# Nanobody mutations against a polymerase beta nucleotidyltransferase domain-containing protein

The target was a polymerase beta nucleotidyltransferase domain-containing protein from Betaproteobacteria.

Target sequence: MLPAVLSTKFPHGQVPDSDRELVVRELAPLLAGRVGVRLFGSRARGDAGIRSDIDLALVSADKLPPDLLARIREALEEAPIPFRTDIVDYRSASPELRQAIDREGIEWIA

Starting nanobody, numbered sequentially along the chain: QVQLQESGGGLVQPGGSLRLSCAASGFTFSDYAMGWFRQAPGKEREFVAASSSRRGRTNYADSVKGRFTISTDNAKNTVYLQMNSLNSGDTAVYYCAAVEGWYGGGRKELFYAYWGQGTQVTVSS

Modelled complex:
Amino acid sequence: MLPAVLSTKFPHGQVPDSDRELVVRELAPLLAGRVGVRLFGSRARGDAGIRSDIDLALVSADKLPPDLLARIREALEEAPIPFRTDIVDYRSASPELRQAIDREGIEWIA
Amino acid sequence: QVQLQESGGGLVQPGGSLRLSCAASGFTFSDYAMGWFRQAPGKEREFVAASSSRRGRTNYADSVKGRFTISTDNAKNTVYLQMNSLNSGDTAVYYCAAVEGWYGGGRKELFYAYWGQGTQVTVSS
């Protein structure tokens, strides 16, 4: 049960709540309520190391505005987030990556 | 119709230099990552270097840092890998990779959507 206890310790993935909340605060205004965010990768699977990146997928029914990722990059690079971040447009992802996001993703922004 | 074409591989003596090129077509590069990976016989493909087009951000594998330099020519849709001080451990097939819609360090092979066929680099001892 210790592995299961570690899993319930991070109900939004293996990211400290304060860092997740900061990411959500920075991203939500840029997403205008039309783009979801899912955590994936090792922090979603529960096998993250100390230095693991925060991997986030932008999930939208529509093509993302061309400048959205640049605006997100600027906001996150200036924020005091102690982890490196990866932001991926789900629609542009390879089929293999989309399958991984579908399988392991944890919703951070609906 | 995305295509990546590597060139510049070949045979080189230890301590020598080589420059690889990767020409891309069918892309709009405003929000892409470009990277180089390599695979030696019997080994897993490993990250070498990556560049993000927007901020000129670069990342390197520890084994090549200080010896290899990634650069881009956006007017030609081309990424380069300058490889200096080559040694036998650099012998591998080098692959160019790209993806639109990714902000990150460029290290994660799974995140790349497009791959070239590879170019052989051989460092003869």

All structures and binding outcomes described here were predicted computationally, and none was measured.

## Round 1: phenylalanine in place of both Asp31 and Tyr103

With Phe31 in CDR1 and Phe103 in CDR3, the nanobody ranked lower than the start, which remained the working design. Asp31 had rested on target Leu69, while Tyr103 had lain against target Arg73, Glu77 and Ile87. Phenylalanine lacks the hydroxyl for Tyr103's hydrogen bond to Glu77, a possible cost, but the variant could not be placed reliably.

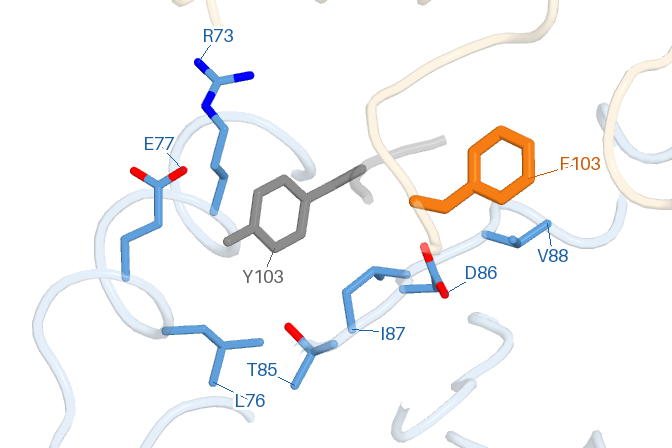
Phenylalanine (orange) in place of Tyr103 (gray), overlaid on the earlier pose, with target residues including Arg73, Glu77 and Ile87 in blue. The close-ups each come from a single predicted structure, whose polar contacts are dashed; a bond that most other predictions lack is treated as absent in the text.

## Round 2: glutamate in place of Tyr103, methionine in place of Leu110

Computed binding went down with these two CDR3 mutations. Leu110 had sat against target Glu96 and Leu97, and neither replacement had a dependable modelled position. Glutamate may have been repelled by target Glu77, although its effect could not be separated from the methionine's.

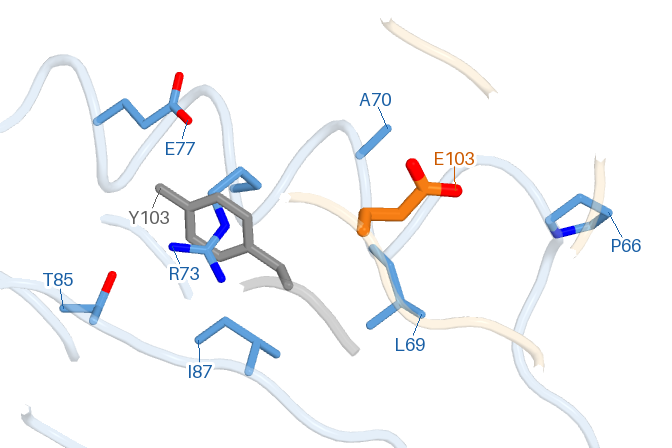
Glutamate in place of Tyr103, with target Arg73, Glu77 and Ile87.

## Round 3: phenylalanine in place of Leu110, asparagine in place of Ala113

This CDR3 pair also ranked lower. Leu110 had been seated on the target helix carrying Glu96 and Leu97, whereas Ala113 had only grazed target Ser92 and Ser94. The larger side chains may have fitted poorly, but the predicted complex was too uncertain to tell.

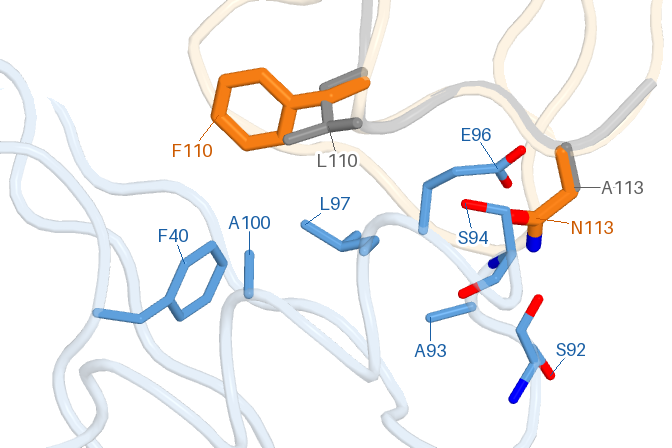
Phenylalanine in place of Leu110 and asparagine in place of Ala113, overlaid on the earlier pose beside target Ser94, Glu96 and Leu97.

## Round 4: serine in place of Asp31, tyrosine in place of Trp102

Computed binding went up sharply, and Ser31 and Tyr102 entered the working design. In CDR3, tyrosine did what tryptophan had done, lying against target strand residues Asp86 and Val88 and hydrogen bonding to Asp86. Serine gave up the contact with target Leu69, and binder Lys108 lost its salt bridges to target Asp53 and Asp86. These contacts did not explain the gain, and neither mutation could be credited alone.

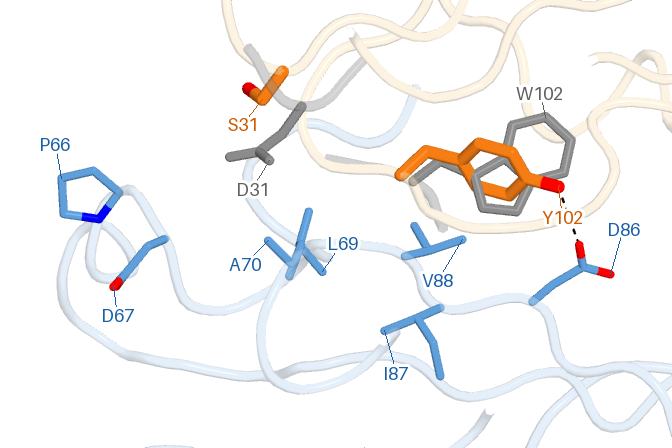
Tyrosine in place of Trp102 and serine in place of Asp31, with target Leu69, Asp86 and Val88.

## Round 5: tryptophan in place of Tyr102, glutamate in place of Gly106

Restoring Trp102 while adding Glu106 left the design ranked far lower. Tyr102 had bonded to target Asp86 and Gly106 had just reached it, but no trustworthy arrangement emerged for their replacements. A new carboxylate near that aspartate could have been unfavorable, so the tryptophan was not necessarily responsible.

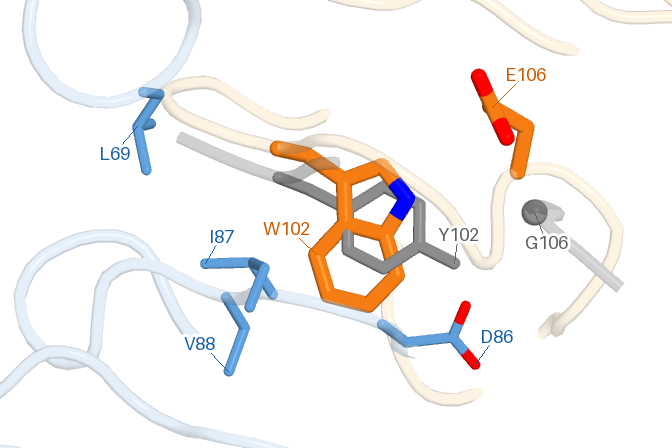
Tryptophan in place of Tyr102 and glutamate in place of Gly106, with target Asp86, Ile87 and Val88.

## Round 6: alanine in place of Gly104

Ala104 alone sent computed binding steeply down. Gly104, in CDR3, had only brushed target Thr85 and Asp86, yet one added methyl group left the nanobody without a well-defined placement. The loop may have needed a backbone shape that glycine adopts more easily than other residues.

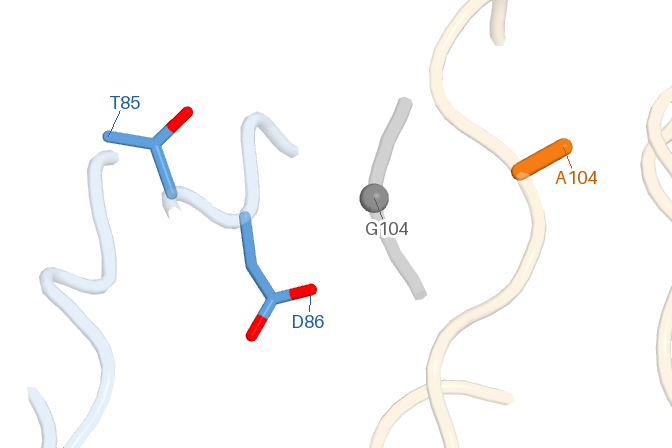
Alanine in place of Gly104, overlaid on the earlier pose beside target Thr85 and Asp86.

## Round 7: histidine in place of Tyr102

The His102 variant ranked far lower. Tyrosine had covered target Asp86 and Val88 while hydrogen bonding to the aspartate. Histidine's shorter, more polar side chain may have been unable to do both, though its contacts could not be assigned with confidence.

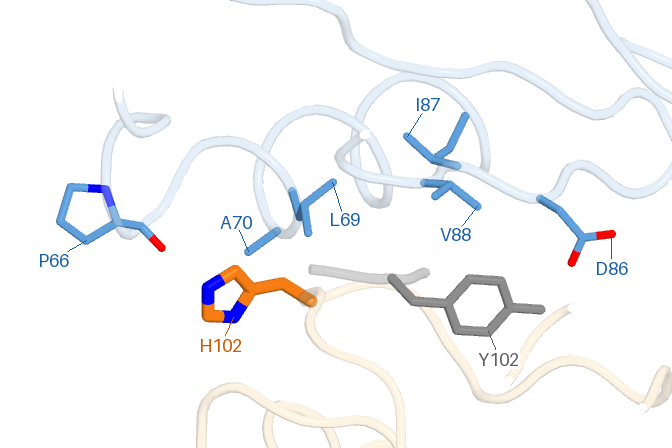
Histidine in place of Tyr102, overlaid on the earlier pose beside target Asp86, Ile87 and Val88.

## Round 8: tyrosine in place of Arg54, isoleucine in place of Tyr103

Together, Tyr54 and Ile103 ranked higher and were carried forward. In CDR2, Arg54 had lacked a stable partner, whereas tyrosine lay on target helix residues Ala70 and Arg73 and hydrogen bonded to Glu77. Ile103 lost the old tyrosine's bond to Glu77 but kept the main-chain bond with target Ile87 and nestled against Leu69 and Arg73. Binder Arg55 also no longer sat near the like charge of Arg73. The pair plausibly covered the helix better, with position 54 taking over the bond to Glu77.

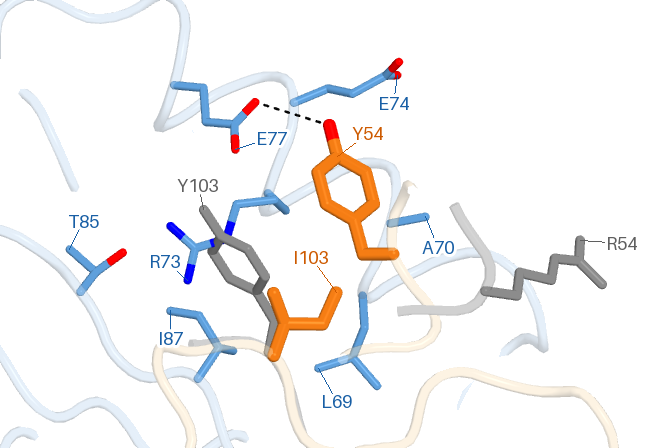
Isoleucine in place of Tyr103 and tyrosine in place of Arg54, with target Leu69, Ala70, Arg73 and Glu77.

## Round 9: leucine in place of Tyr102

With Leu102, computed binding went down. Leucine only skimmed target Ile87 and Val88, losing tyrosine's close fit and its hydrogen bond to Asp86. Hydrophobic bulk alone seemed insufficient at this partly charged site.

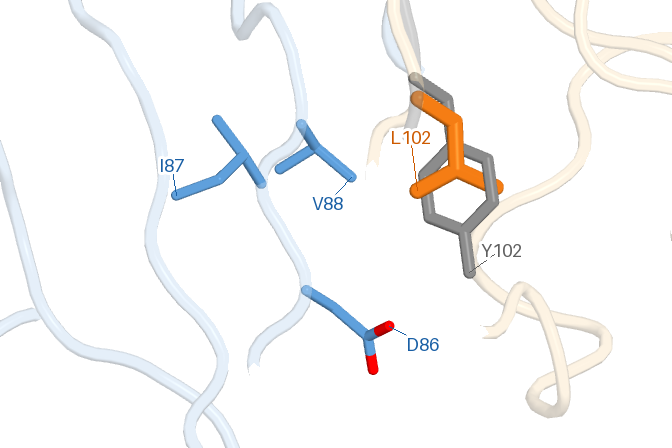
Leucine in place of Tyr102, with target Asp86, Ile87 and Val88.

## Round 10: leucine in place of Gly101, glutamate in place of Tyr112

A much lower ranking followed these CDR3 mutations. Gly101 had made a backbone-to-backbone hydrogen bond with target Asp89, while Tyr112 had scarcely met target Ser94. Leucine might have disturbed that backbone pairing, but there was no reliable structure in which to check.

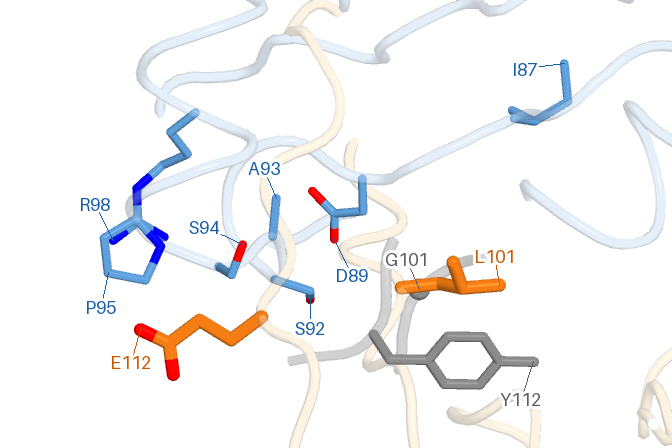
Leucine in place of Gly101 and glutamate in place of Tyr112, overlaid on the earlier pose beside target Asp89 and Ser94.

## Round 11: aspartate in place of Arg107

Computed binding went up with Asp107, which joined the working design. This CDR3 charge reversal removed an arginine from near target Arg84, although it put an aspartate near target Asp53. Binder Lys108 regained its salt bridge with Asp53, and binder Phe111 gained contact with target Val88. Relief of the positive repulsion and better seating of these neighbors may have outweighed the new pairing of negative charges.

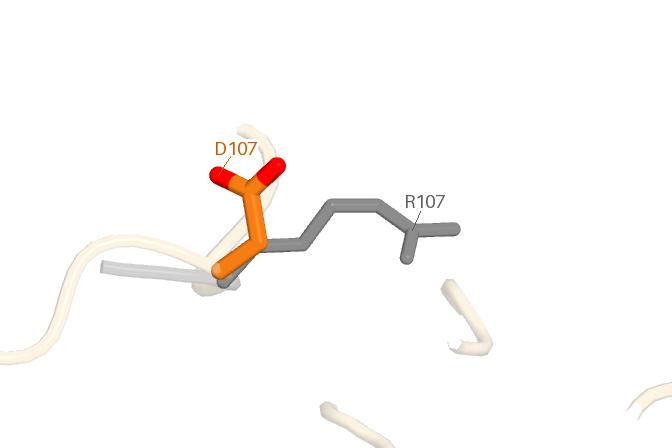
Aspartate in place of Arg107, with no target residue near enough to be drawn.

## Round 12: leucine in place of Ser30, arginine in place of Gly104

The variant with Leu30 and Arg104 ranked far lower. In CDR1, leucine lost serine's hydrogen bond to the backbone of target Pro66. Arg104 bonded to target Asp86 through its main chain but formed no salt bridge, and binder Gly101 lost its pairing with target Asp89. Either lost bond could have mattered.

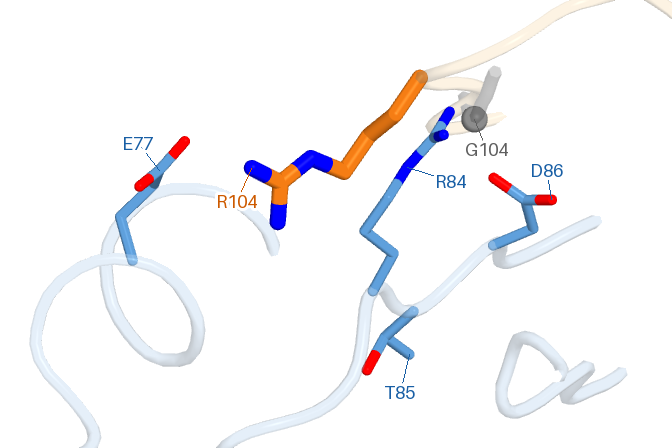
Arginine in place of Gly104, with target Arg84, Thr85 and Asp86.

## Round 13: tyrosine in place of Gly104, phenylalanine in place of Leu110

These two aromatic mutations brought computed binding far down. Tyr104 gained contact with target Arg84 and a main-chain bond to Asp86, while Phe110 kept target Leu97 but lost Glu96. Binder Gly101 again lost its bond to target Asp89, and binder Tyr54 left target Ala70, suggesting that local gains came at the expense of the wider fit.

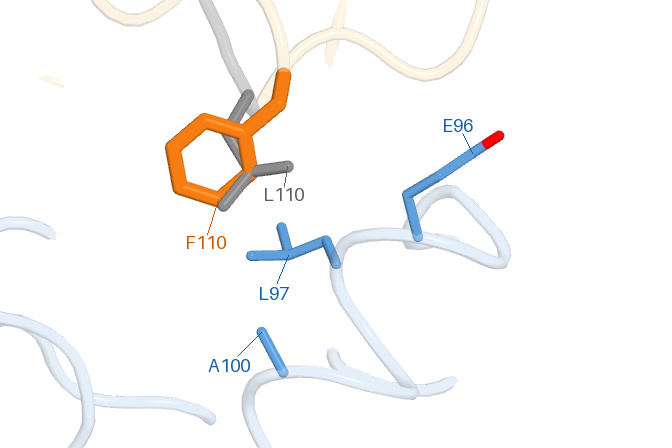
Phenylalanine in place of Leu110, with target Glu96, Leu97 and Ala100.

## Round 14: leucine in place of Tyr54

Leu54 ranked lower than the working design's tyrosine. It still lay against target Ala70 and Arg73 but neither touched nor hydrogen bonded to Glu77. As a single mutation, it suggested that tyrosine's reach and hydroxyl added something beyond nonpolar cover of the helix.

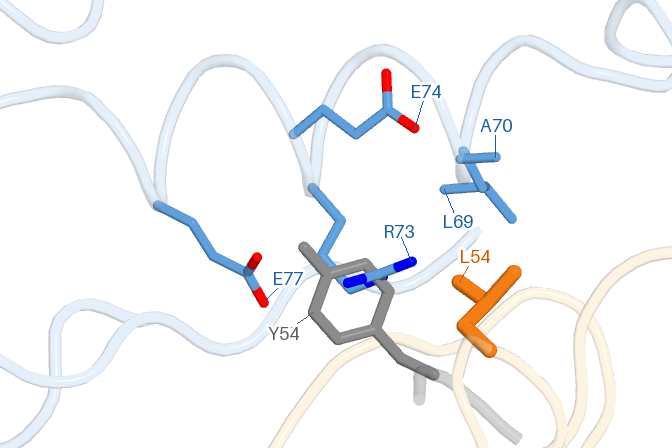
Leucine in place of Tyr54, with target Ala70, Arg73 and Glu77.

## Round 15: leucine in place of Arg57, aspartate in place of Phe111

Computed binding dropped heavily with Leu57 and Asp111. In CDR2, leucine forfeited a salt bridge to target Glu77. Phe111 had filled a patch formed by target Phe40, Asp86, Val88 and Leu97, where aspartate instead set a like charge beside Asp86. Binder Tyr102 also lost its hold on Asp86. Uncovering the largely nonpolar patch probably contributed.

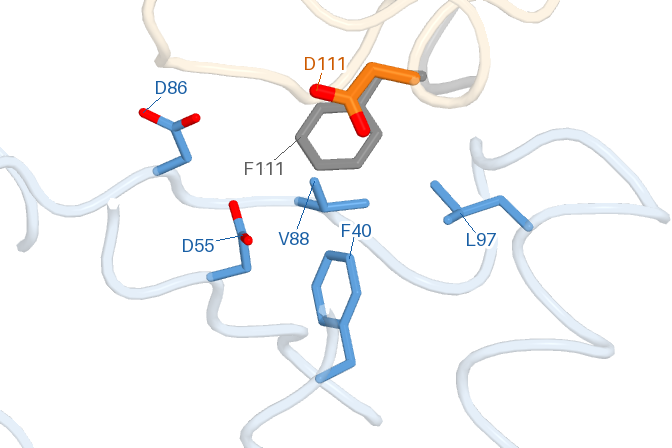
Aspartate in place of Phe111, with target Phe40, Asp86, Val88 and Leu97.

## Round 16: alanine in place of Ser31, histidine in place of Tyr102

This combination ranked far lower. Ser31 had by now settled against target Leu69, a contact alanine lost. His102 stayed against target Asp86 and Val88 without tyrosine's hydrogen bond, and binder Gly101 lost its bond to target Asp89. Alongside rounds 7 and 9, this pointed to the value of the bond to Asp86.

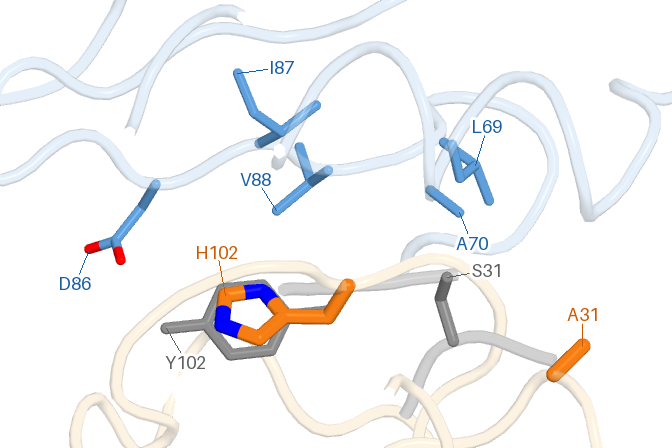
Histidine in place of Tyr102 and alanine in place of Ser31, with target Leu69, Asp86 and Val88.

## Round 17: tyrosine in place of Asn59, histidine in place of Gly104

With Tyr59 and His104, computed binding went down markedly. Position 59, in CDR2, remained at the fringe of target Arg84. His104 engaged target Arg84, Thr85 and Asp86, but the nanobody shifted, and its Glu100 took over from Gly101 in pairing with target Asp89. Replacing Gly104 again appeared to unsettle the loop.

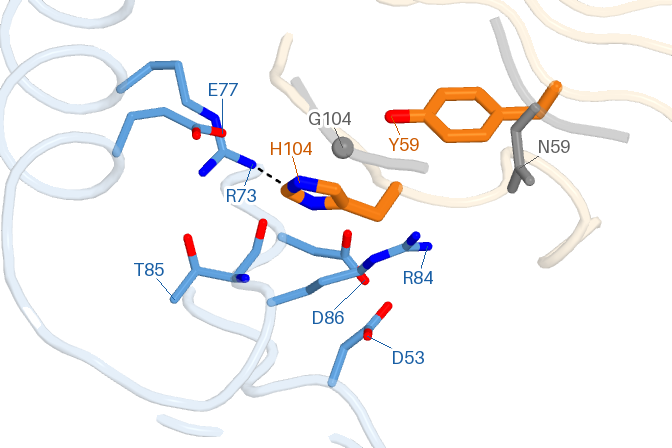
Histidine in place of Gly104 and tyrosine in place of Asn59, with target Arg84, Thr85 and Asp86.

## Round 18: asparagine in place of Tyr54, arginine in place of Phe111

The design carrying Asn54 and Arg111 ranked much lower. Asparagine retained only the contact with target Arg73. Arg111 kept target Phe40 and formed salt bridges with Asp55 and Asp86, but lost Val88 and Leu97, while binder Leu110 lost its helix contacts. The new charge pairs apparently could not repay the packing lost at both sites.

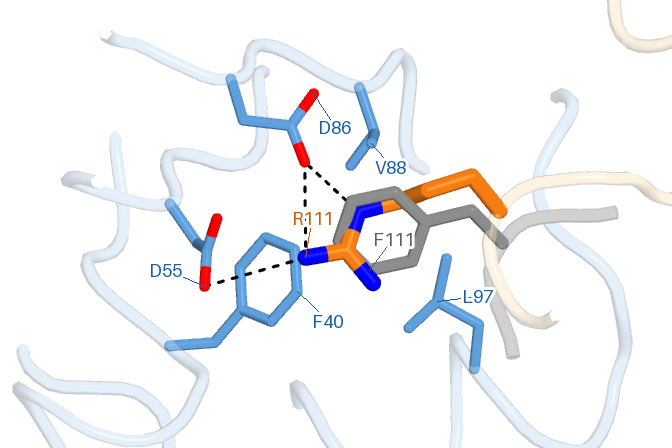
Arginine in place of Phe111, with target Phe40, Asp55, Asp86 and Leu97.

## The final design

The working design from round 11 was the best overall and ranked far higher than the start. It carried Ser31, Tyr54, Tyr102, Ile103 and Asp107, and its interface was predicted with confidence.

Final sequence: QVQLQESGGGLVQPGGSLRLSCAASGFTFSSYAMGWFRQAPGKEREFVAASSSYRGRTNYADSVKGRFTISTDNAKNTVYLQMNSLNSGDTAVYYCAAVEGYIGGGDKELFYAYWGQGTQVTVSS

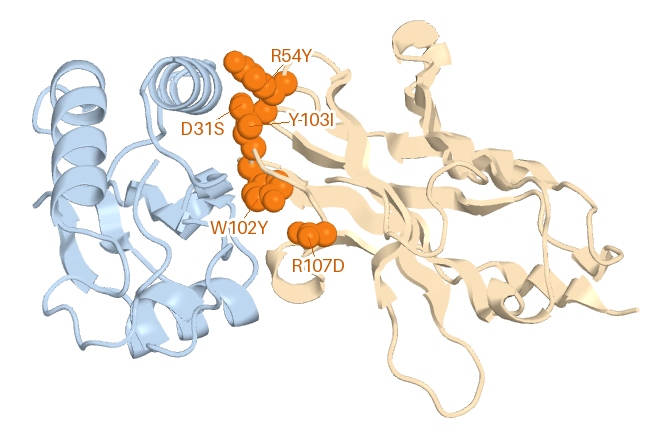
The whole final complex, with the target pale blue, the nanobody pale orange and side chains that differ from the start as orange spheres.

## What the predictions favored

The predictions favored a CDR3 running along the target strand, with the backbones of binder Gly101 and Ile103 bonded to target Asp89 and Ile87. Position 102 did best as tyrosine, which both covered target Val88 and hydrogen bonded to Asp86. Nonpolar Leu110 and Phe111 suited the surface around target Phe40, Val88 and Leu97, although their replacements were only tested alongside other mutations. Binder Lys108 supplied a positive charge for target Asp53, Asp55 and Asp86, while position 107 fared better as aspartate than arginine.

On the target helix from Leu69 to Glu77, the preferred binder combined aliphatic packing at position 103 with a hydrogen-bonding aromatic ring at 54. Its Arg55 and Arg57 formed salt bridges with target Glu74 and Glu77.

The predictions argued against any side chain at binder position 104, charged residues at 111, and replacements at 54 or 102 that gave up the hydrogen bonds to the target's acidic residues.